Student: A loop tyrosine that meets several binder side chains marks this site on the target, a YkgJ family cysteine cluster protein from Thermotogales.

The target sequence is: MKKNIGIEIPGICKACGGKCCKTFPGLATPEDFGAPDRDLMREKLLKALISGRWTVDWVDQDAELYFVRPAIKGFEGSVFDHAYNGECTFLTNTGCELDFSERPESCRMLIPKLEERCDPQGYTRMYVSKIWKDYVDVLIDVAIEVENSQ

The starting minibinder, 87 residues long, is: MRRRPGESRKEFLRRSLAEALKEGPERFLDEVLAQGSYSLVSFVLSQMSREDLIYYLEKVVEEARKRGYYQLAADMENLFEEALEEN

In silico complex, binder last:
């Protein structure tokens, strides 16, 4: 599947008030956290999860289909958080708190639309979870370590 | 709904999800949200005819979008489409 790199169009995002981020946070991939370098991944995931602004969610725990996303407002600090709706912790009244390069891959690949929801280019929870599966051992090990330290 | 003699918990949840779908997309999504397991969804869909998969696909996706669960709607669409590819 060919995906086009998204480009933030600040005027559109500001005018719409971040409607995509109001319904569910963006979806990170392992590359957002240093993949395939597992030592770097451990470092970056540890920092992210300790911050309380990132969390581990899942589509199916039995199938080991997990993913990382920003926390939902009101639920920061939960290392594991399962949700279907909620506003991204990084959403502010002026847009996303994160610089473009630091946003989850789904956010960077989002194609803005003026009169309808932005095009996610197939970045779904299932899609990113399948990518995370190659790294679920690192992800879960770090997540449990953080949970035990709190 | 009651668990049957000799029925495992996993078998019971699969049957509950299948029965919920027959009752309609609202009941189906209520059950998906309660169980939180796409493995159960995938199994139930794998047992359905192509005709039934096509019939329920849009109904389930529309209901999820109506509830504002856009990521769930996309996941359901993917699961239904994967089941259609297998049939």

How do they fit together?

Tutor: Every structure and outcome here is a computer prediction of binding, not a measurement. That tyrosine is the target's Tyr84, which meets the binder's Leu33, Tyr69 and Leu72. Binder residues 38 and 39 hydrogen-bond to a target strand at Val59 and Asp60, while the binder's fifth helix runs past the target's Arg125 and Lys130.

Student: The first step is Q71W/L72Q. The binder's Gln71 rests against the target's Phe24 and Arg125, and Leu72 against Tyr84. What happens?

Tutor: The pair is predicted to destabilize the complex, and the binder cannot be placed reliably. Either added bulk or a lost hydrophobic contact could be responsible.

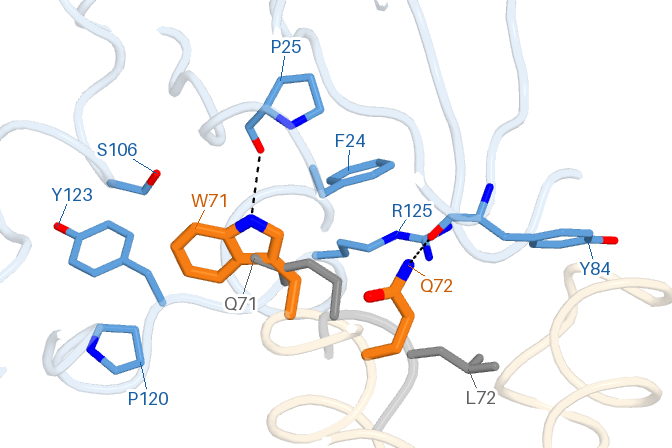
Q71W/L72Q near target Phe24, Tyr84 and Arg125, with old side chains gray, new ones orange and target residues blue. In every panel, a dashed line is a polar contact in that particular model; the discussion ignores those that don't recur across predictions.

Student: And Y70F/D75T? Tyr70 lies against the target's Thr23 and Arg117, and Asp75 forms a salt bridge with its Arg125.

Tutor: This variant is predicted to bind more weakly, with an uncertain docking. Losing the acid is a plausible cause, but the tyrosine hydroxyl goes too.

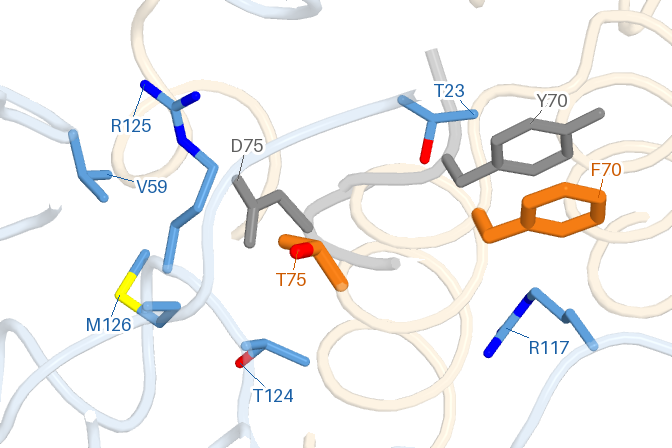
Y70F/D75T with target Thr23, Arg117 and Arg125.

Student: S39P/L72D replaces the serine hydrogen-bonded to target Asp60 and the leucine on Tyr84. How does it fare?

Tutor: It is predicted to be deleterious, and no dependable arrangement emerges. Proline lacks serine's hydrogen-bond donors and aspartate puts charge beside an aromatic ring, so either might hurt.

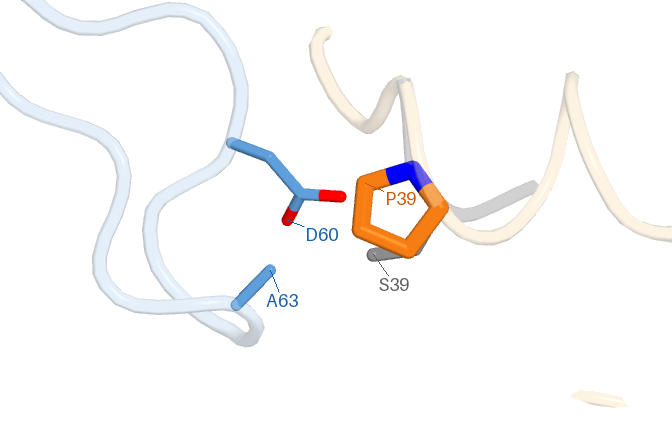
S39P, overlaid on the earlier design's pose, with target Asp60 and Ala63.

Student: What about N78E, where the binder's asparagine only grazes target Thr124?

Tutor: That is predicted to be neutral, so it is not kept. Glu78 hydrogen-bonds to Thr124, meets target Met126 and pairs with Lys130. Perhaps the cost of stripping water from the charge offsets those contacts.

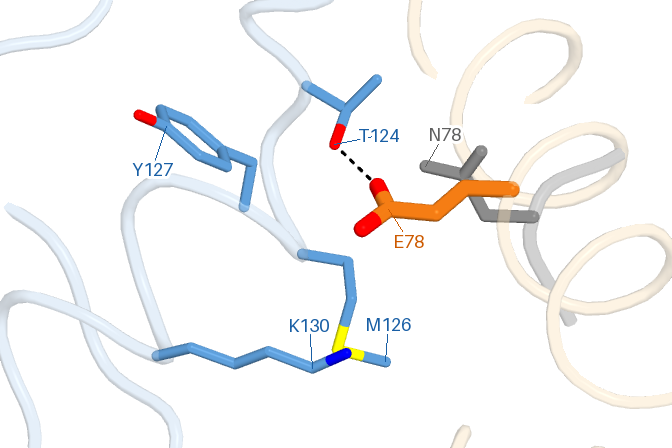
N78E with target Thr124, Met126 and Lys130.

Student: Gly36, in a binder loop, lightly brushes the target's Trp58, Val59, His82 and Tyr84. What does G36P do?

Tutor: Weaker binding is predicted. With no trustworthy placement, I can only suggest that this version of the binder accommodates a rigid ring poorly.

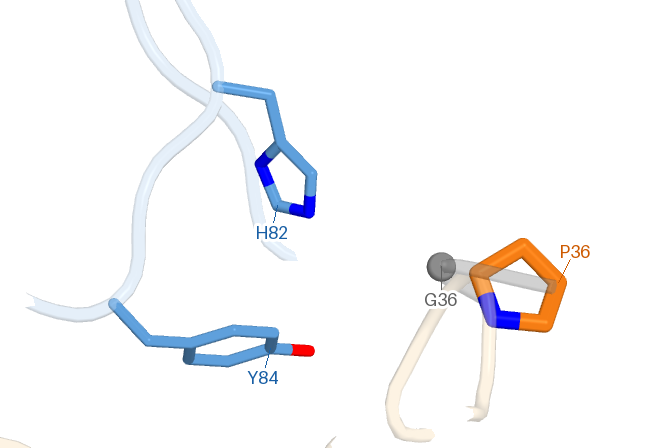
G36P beside target His82 and Tyr84.

Student: And G36M, at that same glycine?

Tutor: It too is predicted to destabilize the complex, leaving the binding mode unresolved. Methionine is flexible, so limited room or glycine's special backbone angles may matter here.

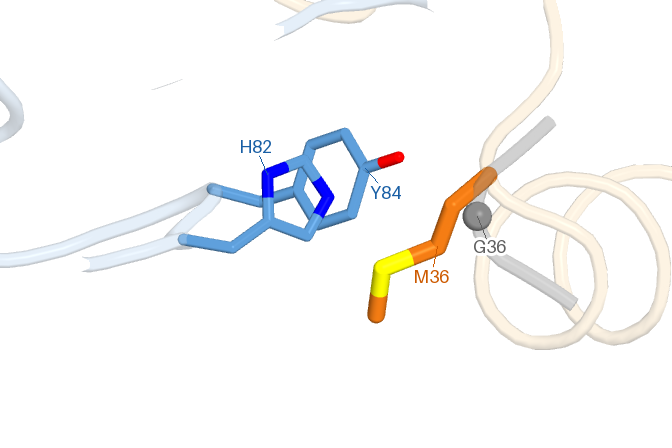
G36M beside target His82 and Tyr84.

Student: In S37A/S39T, the binder's loop residue Ser37 skims target Val59 and Asp60, while Ser39, in helix 3, hydrogen-bonds to Asp60. What results?

Tutor: The pair is predicted to stabilize the complex greatly, and this design becomes the incumbent, on which further changes are made. Thr39 keeps the hydrogen bonds and also presses against Asp60, probably helped by its extra methyl, while Ala37 stays peripheral. Elsewhere, binder Arg9 gains a salt bridge to target Asp62, and Asp75 engages Arg125 more fully. This step alone cannot divide the credit.

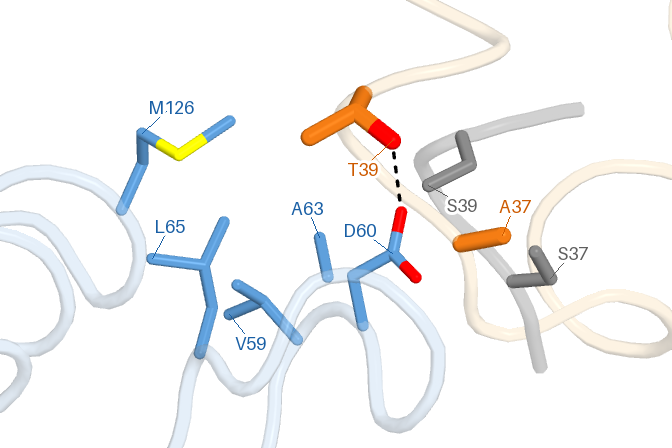
S37A/S39T with target Val59, Asp60 and Leu65.

Student: V32R changes a helix 2 valine that scarcely reaches target Tyr84. What is the effect?

Tutor: It is predicted to be strongly deleterious, with no credible docking. Such a marginal contact doesn't explain that; the long, charged arginine may disturb the binder's own fold.

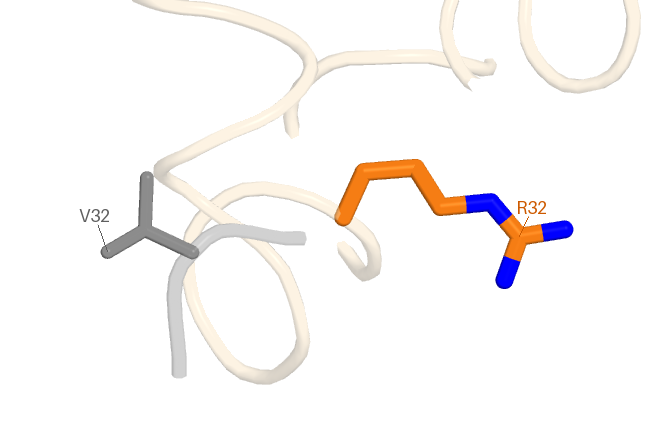
V32R overlaid on the earlier design's pose, with no target residue near enough to draw.

Student: What of Y69L? This binder loop tyrosine leans on the target's Tyr84 and Asn85.

Tutor: The variant is predicted to bind more tightly and becomes the incumbent. Leu69 retains only Asn85, and Thr39 loses its backbone hydrogen bond to Asp60, so the contacts don't account for the gain.

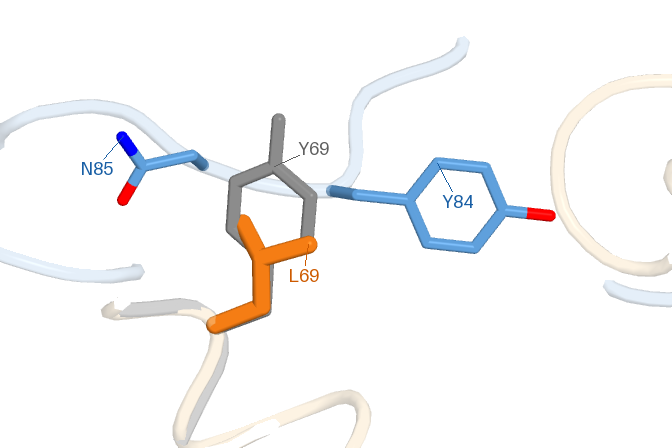
Y69L with target Tyr84 and Asn85.

Student: Ala74, in the binder's fifth helix, makes glancing contact with target Thr124. How about A74N?

Tutor: That change is predicted to destabilize the complex. Asn74 merely brushes target Pro120 and Thr124, and binder Glu82 loses its salt bridge to Lys130. The larger side chain may nudge the helix.

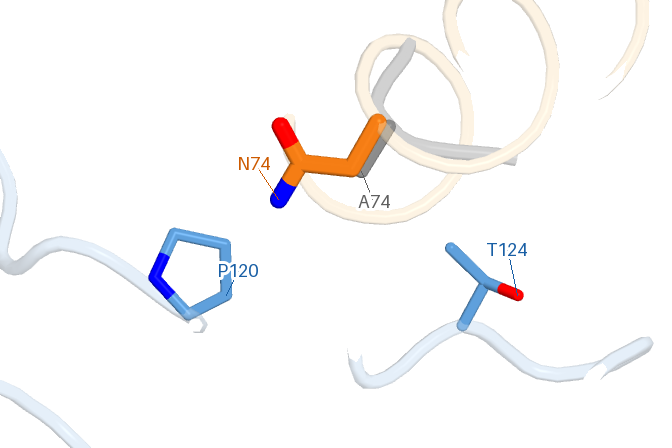
A74N with target Pro120 and Thr124.

Student: What does G36P do on this incumbent, where the glycine also skims target Asp60?

Tutor: It is predicted to be deleterious. Pro36 keeps only a faint contact with Tyr84, suggesting that here the loop draws away from the target strand.

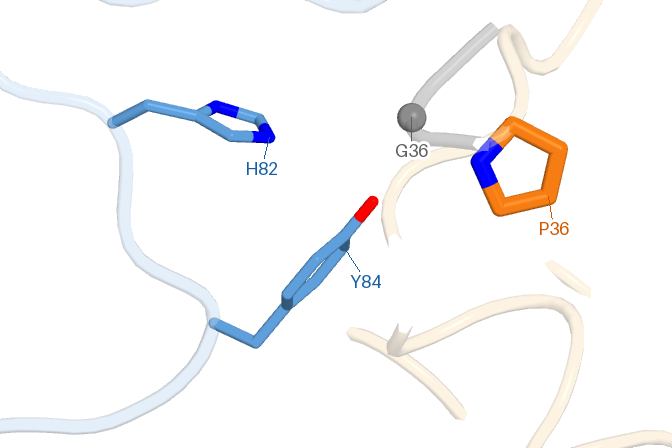
G36P near target His82 and Tyr84.

Student: Y70E replaces the binder ring lying on target Thr23 and Arg117. How does that go?

Tutor: Binding is predicted to weaken. Glu70 keeps Thr23 but loses Arg117, and contacts shift elsewhere: binder Tyr38, for example, gains a hydrogen bond to Asp60 but leaves Met126. Glutamate probably cannot replace the ring's broad surface.

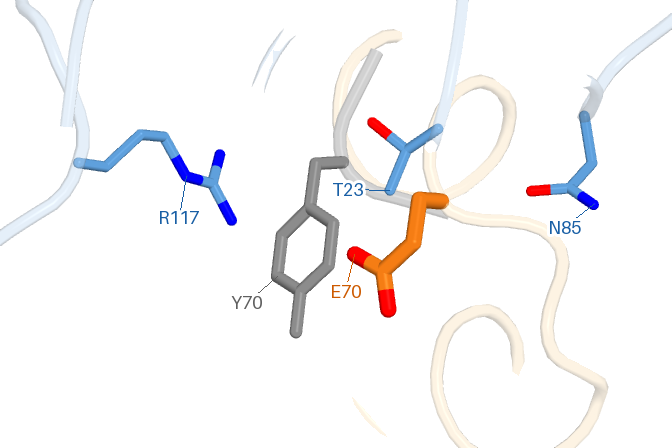
Y70E with target Thr23, Asn85 and Arg117.

Student: T39S restores serine where the binder's threonine hydrogen-bonds to and nestles against target Asp60. What follows?

Tutor: The reversion is predicted to bind far more weakly. Ser39 makes hydrogen bonds to Asp60 but lacks the packing, and binder Asn78 slips off Thr124. Because Ala37 remains, this points to threonine's methyl as a major part of the earlier gain.

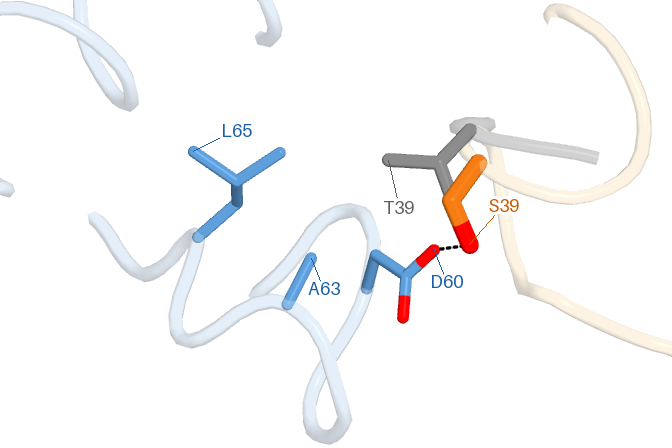
T39S with target Asp60, Ala63 and Leu65.

Student: And L33M, at the helix 2 leucine resting on target Tyr84?

Tutor: It is predicted to be beneficial and joins the incumbent. Met33 still meets Tyr84, and Thr39 regains its backbone hydrogen bond to Asp60. An unbranched, flexible chain may settle more easily against the ring.

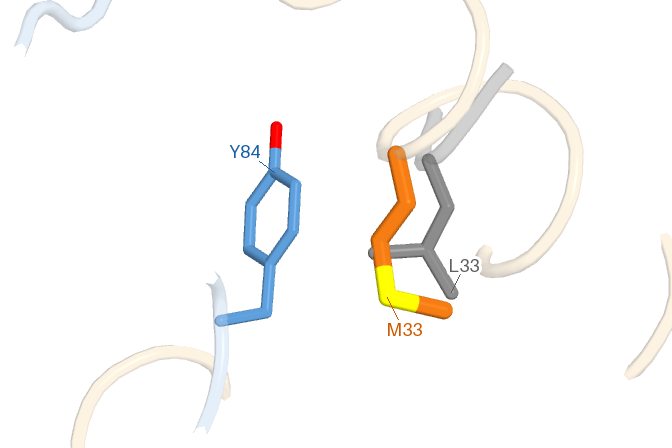
L33M beside target Tyr84.

Student: With Met33 present, Gly36 adds target Gln61 to its light contacts. What does G36P give now?

Tutor: Here it is predicted to be neutral, and glycine stays. Pro36 sits against target His82, binder Ala37 and Tyr38 gain backbone hydrogen bonds to the strand, and Leu69 reaches Tyr84. Those contacts may offset proline's cost, which seems to depend on its surroundings.

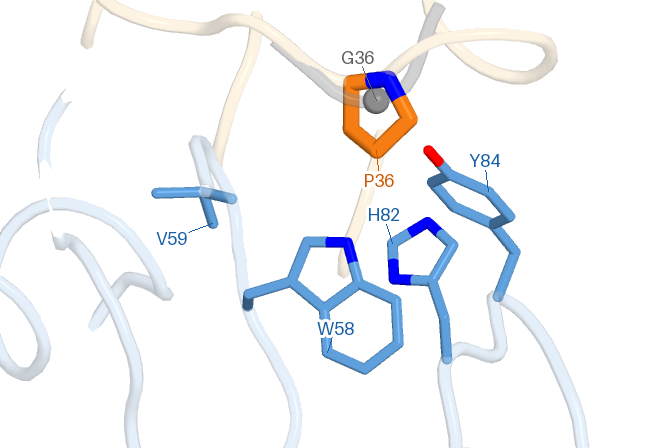
G36P with target Trp58, Val59, His82 and Tyr84.

Student: M33W puts tryptophan where the methionine meets target Tyr84. How does it compare?

Tutor: It is predicted to destabilize the complex severely. Trp33 still contacts Tyr84, but binder Tyr70 leaves Arg117, and Gln71 loses a hydrogen bond to the backbone of target Tyr123. The bulky ring may lever the binder out of position.

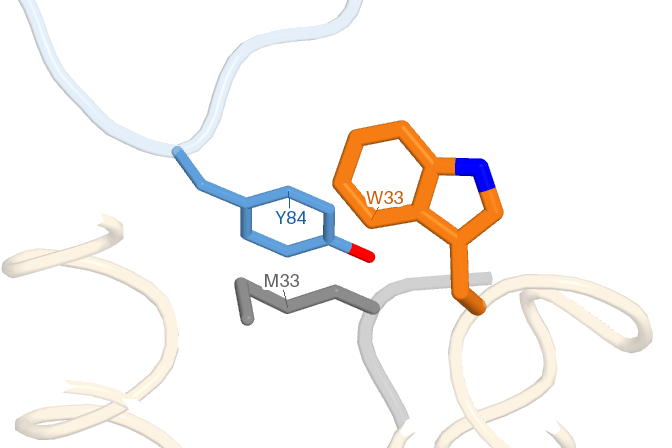
M33W beside target Tyr84.

Student: What about Y70E on this incumbent, with the tyrosine again against target Thr23 and Arg117?

Tutor: It is predicted to be deleterious. This time Glu70 forms a salt bridge with Arg117 but gives up Thr23. Matching the charge apparently does less than spanning both residues.

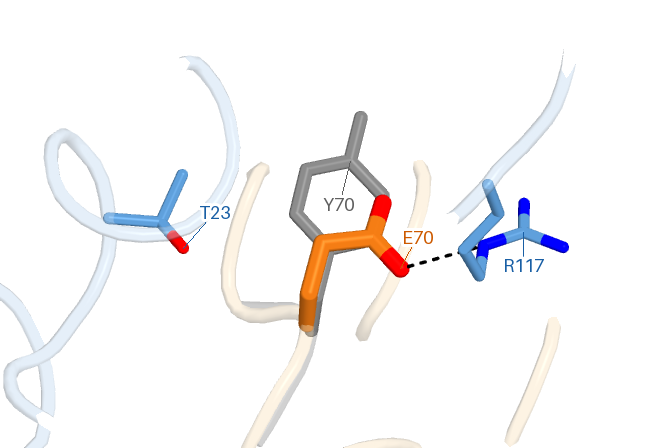
Y70E with target Thr23 and Arg117.

Student: Which design comes out best?

Tutor: The one carrying L33M/S37A/S39T/Y69L, which is predicted to bind far more tightly than the start and has a confidently modelled interface.

Its sequence is: MRRRPGESRKEFLRRSLAEALKEGPERFLDEVMAQGAYTLVSFVLSQMSREDLIYYLEKVVEEARKRGLYQLAADMENLFEEALEEN

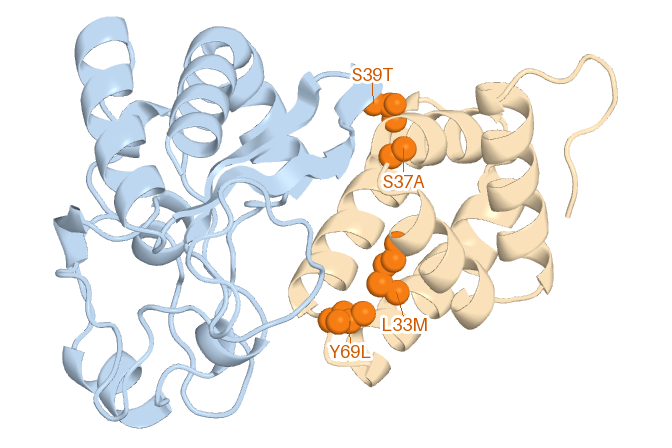
The whole final complex, with the target pale blue, the binder pale orange and side chains that differ from the start as orange spheres.

Student: So what does this target want from a binder?

Tutor: Along the target's Val59 and Asp60, the predictions favor threonine over serine at binder position 39, next to Tyr38, whose backbone pairs with the strand. Around the target's Tyr84 and Asn85, they favor medium-sized hydrophobic side chains: Met33, Leu69 and probably Leu72. Binder position 70 does better with tyrosine across Thr23 and Arg117 than with an acid.

Target Arg125 is held by the binder's polar Gln71 and acidic Asp75, although these, like Leu72, are changed only in pairs, so their individual worth is uncertain. Binder Asn78 and Leu79 extend the contact over Thr124 and Met126.

The predictions disfavor arginine at binder position 32, tryptophan at 33 and asparagine at 74. Glycine is the safest choice at 36, where methionine is predicted to be deleterious and proline at best neutral. Overall, they favor a close fit over added salt bridges, which bring no predicted gain at either 70 or 78.